Q: A tyrosine on one of the target's helices, with an arginine beside it, stands out in this site. The target is a tyrosine specific protein phosphatases domain-containing protein from Azospirillaceae, possibly just one domain of it, and the binder is a nanobody.

Target: MSHRISPSPYRPQPRGSLPITLGGYSYEVTGGPYRGIPDGFVGVKMAAEIDMPCTVDIPICDYGTPTATDLRRGLVSAINCIIDGKPVYVGCMAGIGRTGLFLAALAKVAGEADPVAYVRRYYYPGAVETRAQHEFVQTLPVGDIQQALARALWLRRWFGWCPLISKRLVVAGL

Starting binder: DVQLQESGGGLVQAGGSLRLSCAASGSISDFISMGWWRQAPGKEREFVARIFDDGKTFLADSVKGRFTISIDSAENTLALQMNRLKPEDTAVYYCFAQSESFYWGQGTQVTVSS

Predicted starting complex, target first:
Amino acid sequence: MSHRISPSPYRPQPRGSLPITLGGYSYEVTGGPYRGIPDGFVGVKMAAEIDMPCTVDIPICDYGTPTATDLRRGLVSAINCIIDGKPVYVGCMAGIGRTGLFLAALAKVAGEADPVAYVRRYYYPGAVETRAQHEFVQTLPVGDIQQALARALWLRRWFGWCPLISKRLVVAGL
Amino acid sequence: DVQLQESGGGLVQAGGSLRLSCAASGSISDFISMGWWRQAPGKEREFVARIFDDGKTFLADSVKGRFTISIDSAENTLALQMNRLKPEDTAVYYCFAQSESFYWGQGTQVTVSS
């Protein structure tokens, strides 16, 4: 029987990691080329052209933008993993444009007044490659996600002991 | 390419202290940030601490007030001072550095006995 070679036989390097505060709790979310996802990370794949396993799939062409609904669904899924304490990796082909867009949207949920500037400062200076990607983040509605996150964290703080109460972030239609 | 080498790990009793160091093959002044992640047996990798080139630091909530991250420019090293250690701090600690890419070290074991 012939030996099959693993699709990812090496340890590729992430592009950066974004420090983020959600409801007063501190987290880091790593980003880079999706093919560089470390073992054991929850994958947020921002690349239609990459055929690899992921937990959150937001298939976008290079330099593209997603629909607001697709991005918002991906945010909810990723944030649930983040607040569960799981390591999360956001990737596209290079980890710059589409990855930067997702990380900026996440920073917007966290309450950053200028999410793109935040991501460019603390993740990677070239993040968010196009004006369309920048404008997408600026106009993305996140208020309902922010409210649901506050509720989920409040339930975890006060009812974390009770298995009968769901503490997941849930947003209608997402 | 960037090479990172951790040192200073070992066995320590609860309440004790350890100081981890990370040496880089290039000048650490060229990095945007450096920091530490850790992985305990049977658990997922976890962010610990990070320092940026503007001196701003970020620490995980579980280590705030106990751990301090710093850069020693003269020694070209990153340090993590770990005080009031707990058994739950037991993990392999990985140094990382960020420039145009994100680089990991091979890790150093820290074991905290009760």

How do they meet?

A: All structures and binding outcomes here are computed predictions, with no assay behind them. Numbering is sequential along each chain, not by an antibody scheme. The binder's CDR2 faces that helical pair, R121 and Y122, and the target's strand residues S17, P19 and E28. CDR1 touches the target's P125, and CDR3 lies along its R15 to S17. Each trial is compared with the working design, the best so far.

Q: Does I32R, in CDR1, give better affinity than the starting binder has?

A: Yes, better predicted affinity, so it enters the working design. The isoleucine rests against the target's P125. Arginine keeps that contact and adds a hydrogen bond to the backbone of the target's R121, which apparently outweighs bringing two positive charges together.

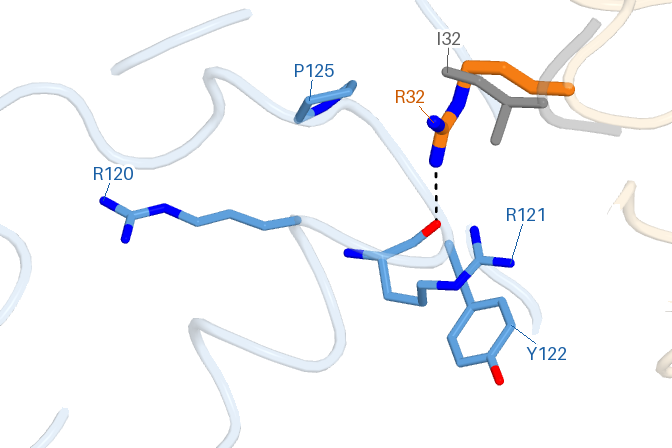
I32R near the target's R121 and P125, with the old side chain gray, the new one orange and target residues blue. Each close-up shows one of several predicted models, with close polar atoms joined by dashes; the discussion ignores those that don't recur across predictions.

Q: Say whether F58D, in CDR2, hurts or helps binding.

A: It hurts badly in the prediction and is dropped. The phenylalanine lies against the target's P19 and Y122, whereas the variant has no reliable placement. A small, charged carboxylate is probably a poor partner for those two rings.

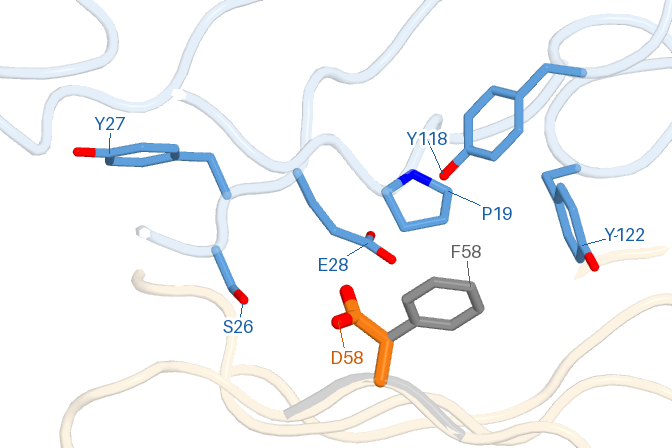
F58D laid onto the earlier pose, near the target's P19 and Y122.

Q: Might a variant with D54N and F58D, both in CDR2, be expected to bind more poorly?

A: Yes, far poorer binding is expected, and neither stays. Asparagine removes the charge behind D54's salt bridge to the target's R121, and again no dependable pose emerges. F58D does that alone, so D54N's own effect is unknown.

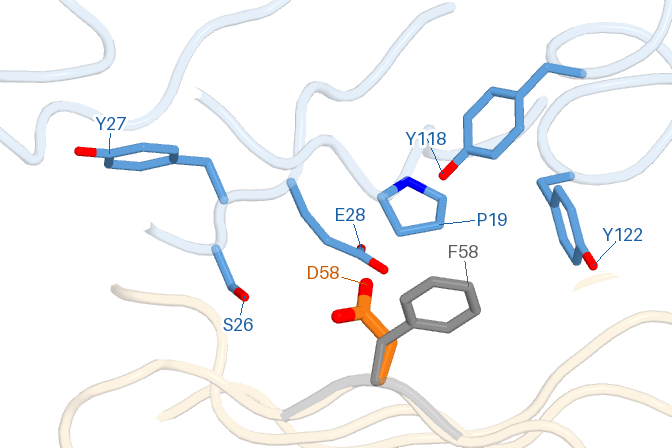
F58D from the double variant, laid onto the earlier pose near the target's P19 and Y122.

Q: Should I expect R32D to leave binding intact, or change it?

A: Expect a large change for the worse, so R32 stays. The modelled complex becomes uncertain. Although its charge might seem to suit the target's R121, aspartate probably lacks the reach to cover P125, and it cannot donate arginine's hydrogen bond.

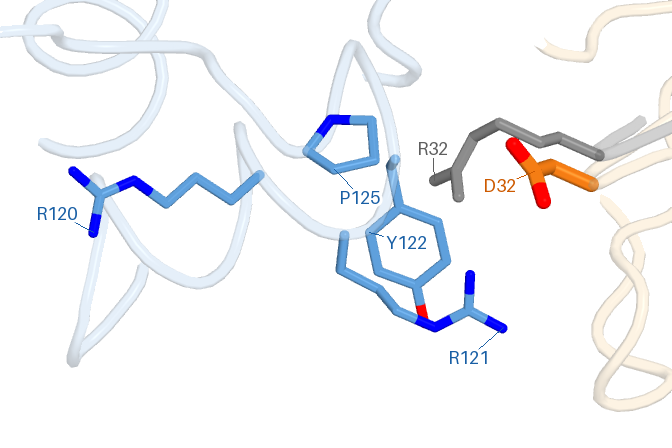
R32D near the target's R121 and P125.

Q: Is D53G, in CDR2, a neutral change as far as binding goes?

A: Yes, it is predicted to be about neutral, and the working design keeps D53. Glycine gives up a salt bridge to the target's R121 and makes no lasting contact. That bridge seems dispensable here, perhaps because the binder's D54 pairs with the same arginine.

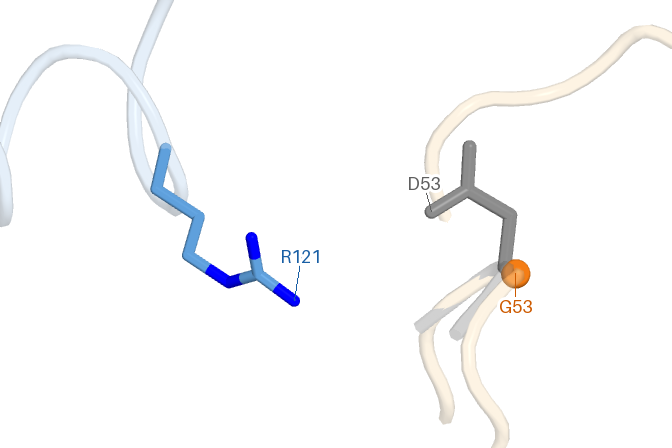
D53G beside the target's R121.

Q: How would binding shift if CDR2 took on F52P?

A: It would probably strengthen greatly, and P52 is carried forward. Phenylalanine touches the target's P19 and Y122, proline only Y122. However, the binder's R50 now meets P19, D54 hydrogen-bonds to Y122, and framework W37 reaches the target's E28, while a couple of other contacts lapse. The compact, rigid proline may let its neighbours settle more snugly.

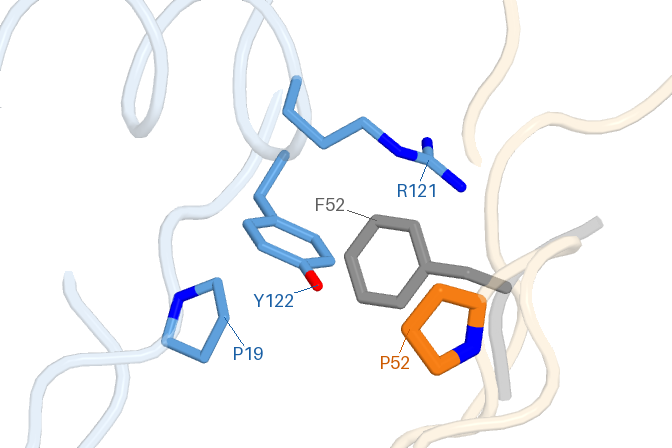
F52P near the target's P19, R121 and Y122.

Q: Do R50L and L59N in CDR2, with F102V in CDR3, improve affinity?

A: No, predicted affinity is far poorer, and all are discarded. The variant finds no convincing pose. Leucine cannot reproduce R50's salt bridge to the target's E28 or its hydrogen bond to the S17 backbone, and valine offers less surface than F102 spreads over the target's P14, G16 and S17. The blame cannot be apportioned among the three.

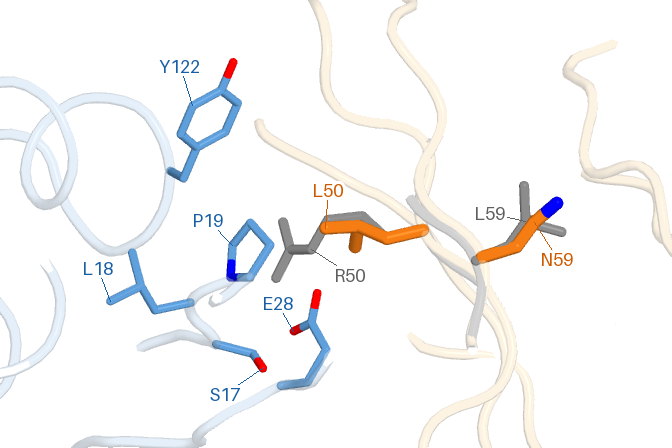
R50L and L59N laid onto the earlier pose, with the target's S17, P19 and E28.

Q: Say whether L59W with F102L hurts or helps.

A: The pair is predicted to help, and both join the working design. Position 59 keeps its backbone hydrogen bond to the target's S26. L102 keeps the backbone bond to the target's P14 and still covers P14 and G16, though no longer S17. The binder's E100 gains a hydrogen bond to the target's Y124, which may contribute.

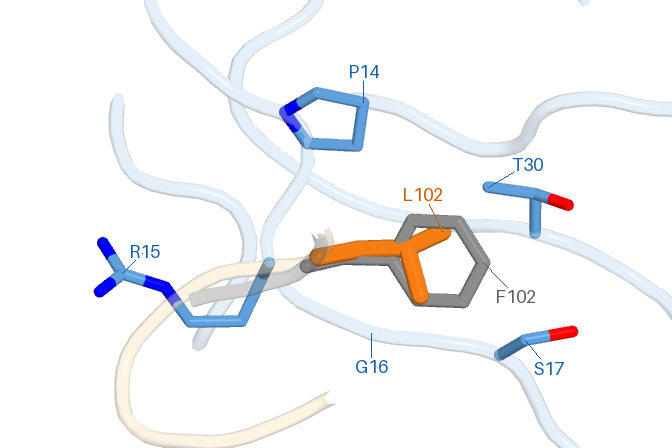
F102L near the target's P14, G16 and S17.

Q: Might F58L with E100D, in CDR3, bind more poorly?

A: Yes, much poorer binding is expected, so both are set aside. L58 retains the target's P19 but loses Y122. E100 hydrogen-bonds to the target's R15 and Y124, which the shorter aspartate only grazes. Either loss of reach could be responsible.

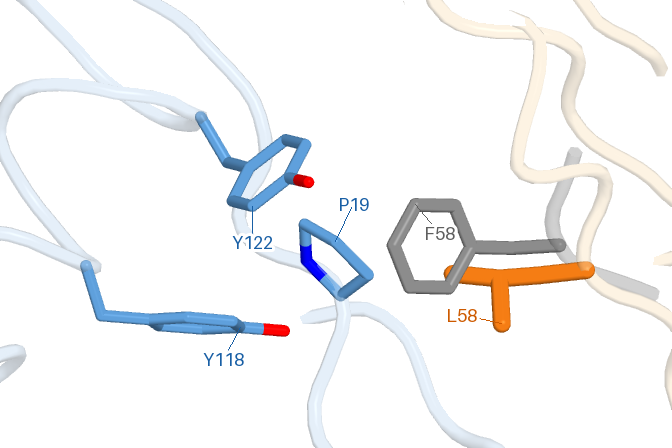
F58L near the target's P19 and Y122.

Q: Should I expect the reversion W59L to leave binding intact?

A: Yes, predicted binding is about the same, and W59 remains. Both residues bond to the target's S26 through their backbone, so the side chain seems to matter little. That points to F102L as the source of the earlier pair's gain.

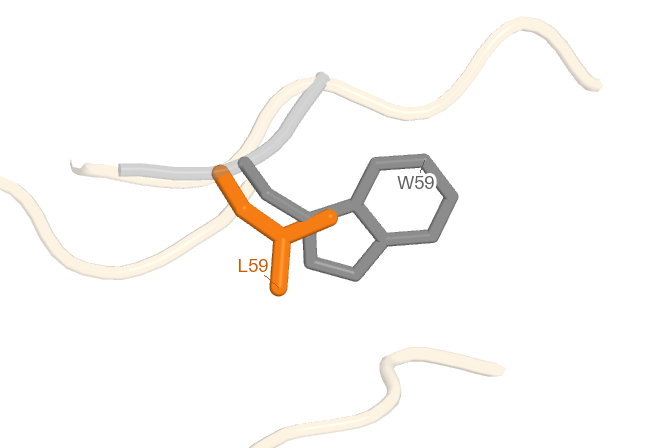
W59L, with no target residue close enough to be drawn.

Q: Is the combination of R50K, F58W and L102M neutral?

A: No, it is predicted to be beneficial, and all three are adopted. K50 preserves the salt bridge to the target's E28 and hydrogen-bonds to S17. W58 leaves the target's Y122 but spreads across P19, I20, T21 and S26, and its ring can donate a hydrogen bond, here to the Y27 backbone. Flexible M102 regains the target's S17. No single substitution can be given the credit.

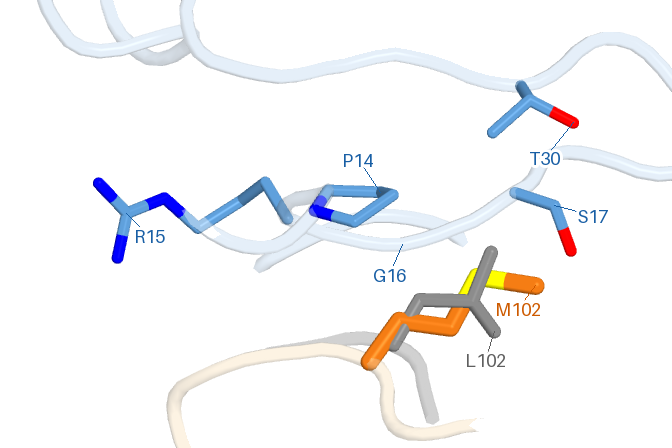
L102M near the target's P14, G16 and S17.

Q: How would binding shift with D53F?

A: It would likely weaken sharply, so D53 stays. The salt bridge to the target's R121 disappears, and the ring hardly meets that residue. Since glycine is tolerated in an earlier design, the trouble is more probably hydrophobic bulk than lost charge.

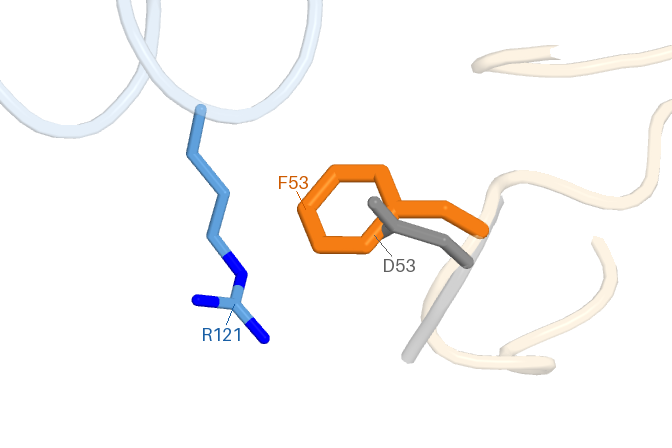
D53F beside the target's R121.

Q: Do R32F, D53F and W58F together give better affinity?

A: No, computed affinity is far poorer, and none is kept. F32 still touches the target's P125, but F53 has no stable partner, and F58 trades tryptophan's broad strand contact for the target's P19 and Y122. The binder's D54 also loses its hydrogen bond to Y122. D53F alone could account for the drop.

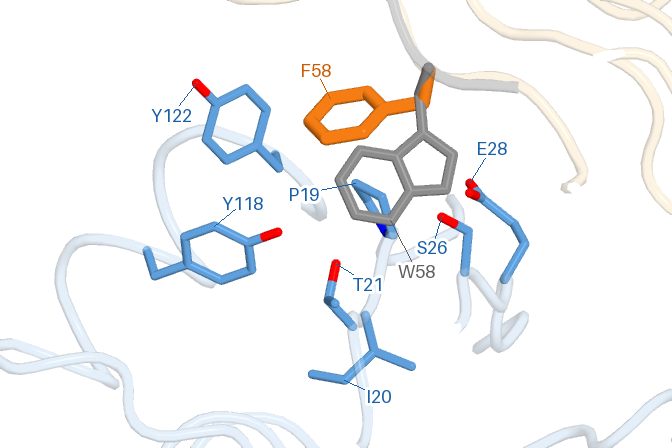
W58F near the target's P19, I20, T21, S26 and Y122.

Q: Say whether K50T, D54Q and W59Q together hurt or help.

A: They hurt heavily in the prediction and are rejected. The binder sits differently, with T50 bonding to the backbone of the target's G85 and neither glutamine holding a contact. Removing the salt bridges to both E28 and R121 of the target plausibly unmoors CDR2.

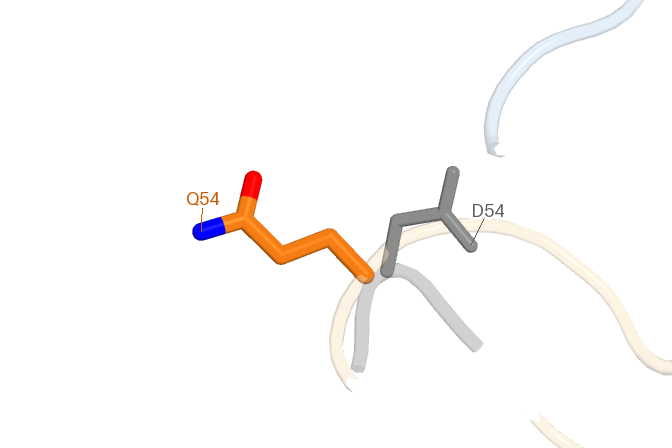
D54Q, with the old binder laid onto the new pose and no target residue close enough to be drawn.

Q: Might R32N and D54H, with Q98T in CDR3, bind more poorly?

A: Yes, far poorer binding is expected, and the working design is unchanged. No pose is trustworthy. Histidine lacks D54's negative charge, asparagine may fall short of the target's P125, and threonine is probably too short to bridge the backbones of the target's R15 and Y123 as Q98 does. Their separate effects are unresolved.

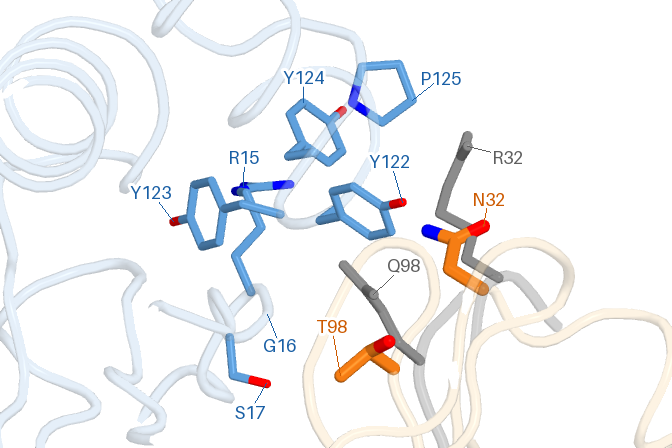
Q98T and R32N near the target's R15, G16, Y123 and P125.

Q: Should I expect R32K, D53E and Q98V to leave binding intact?

A: No, expect a large change for the worse, so these are dropped. The binder's placement is again in doubt. The first two conserve charge, whereas valine's side chain cannot make Q98's hydrogen bonds to the target's backbone. That makes Q98V a suspect, though it is never tested alone.

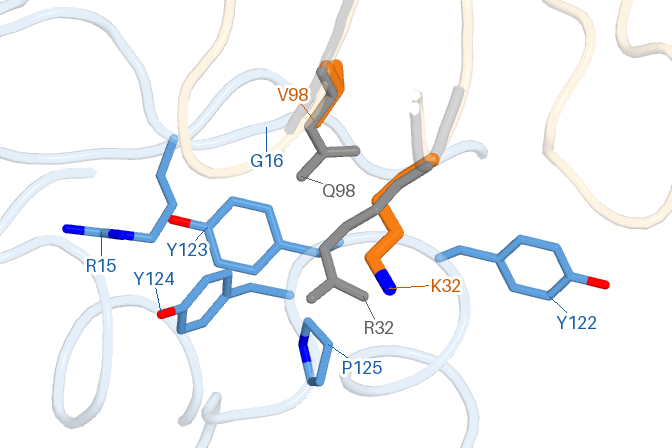
Q98V and R32K near the target's R15, G16, Y123 and P125.

Q: Which design comes out best?

A: The one carrying I32R, R50K, F52P, F58W, L59W and F102M. It has a confidently modelled interface and is predicted to bind far better than the start.

Final binder: DVQLQESGGGLVQAGGSLRLSCAASGSISDFRSMGWWRQAPGKEREFVAKIPDDGKTWWADSVKGRFTISIDSAENTLALQMNRLKPEDTAVYYCFAQSESMYWGQGTQVTVSS

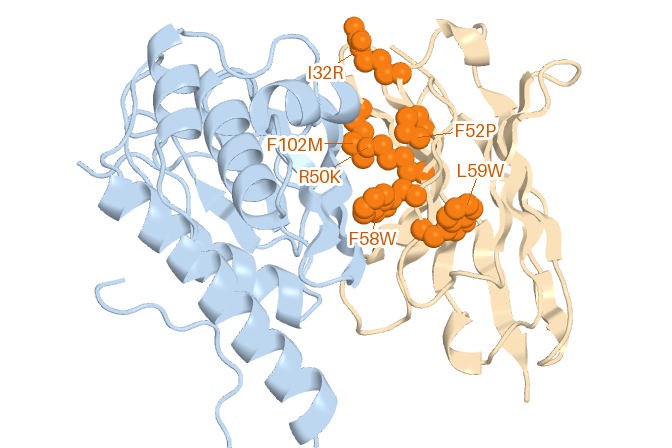
The final complex, with the target pale blue, the binder pale orange and side chains that differ from the start as orange spheres.

Q: What does this target want from a binder?

A: The predictions favor a CDR2 with a positive residue at 50 for the target's E28, proline at 52 against Y122, aspartate at 54 for R121 and Y122, and a large aromatic at 58 over P19. They also favor arginine at binder position 32, beside the target's P125. In CDR3, they lean toward long polar side chains at 98 and 100 and leucine or methionine at 102, along the target's P14 to S17. The preferences at 50, 54, 98 and 100 rest on combined substitutions, so they are less certain.

Binder position 59 accepts leucine or tryptophan, and 53 can manage with glycine. The predictions argue against aspartate at 32 or 58, a bulky ring at 53, and removing the charges at 50 and 54 together.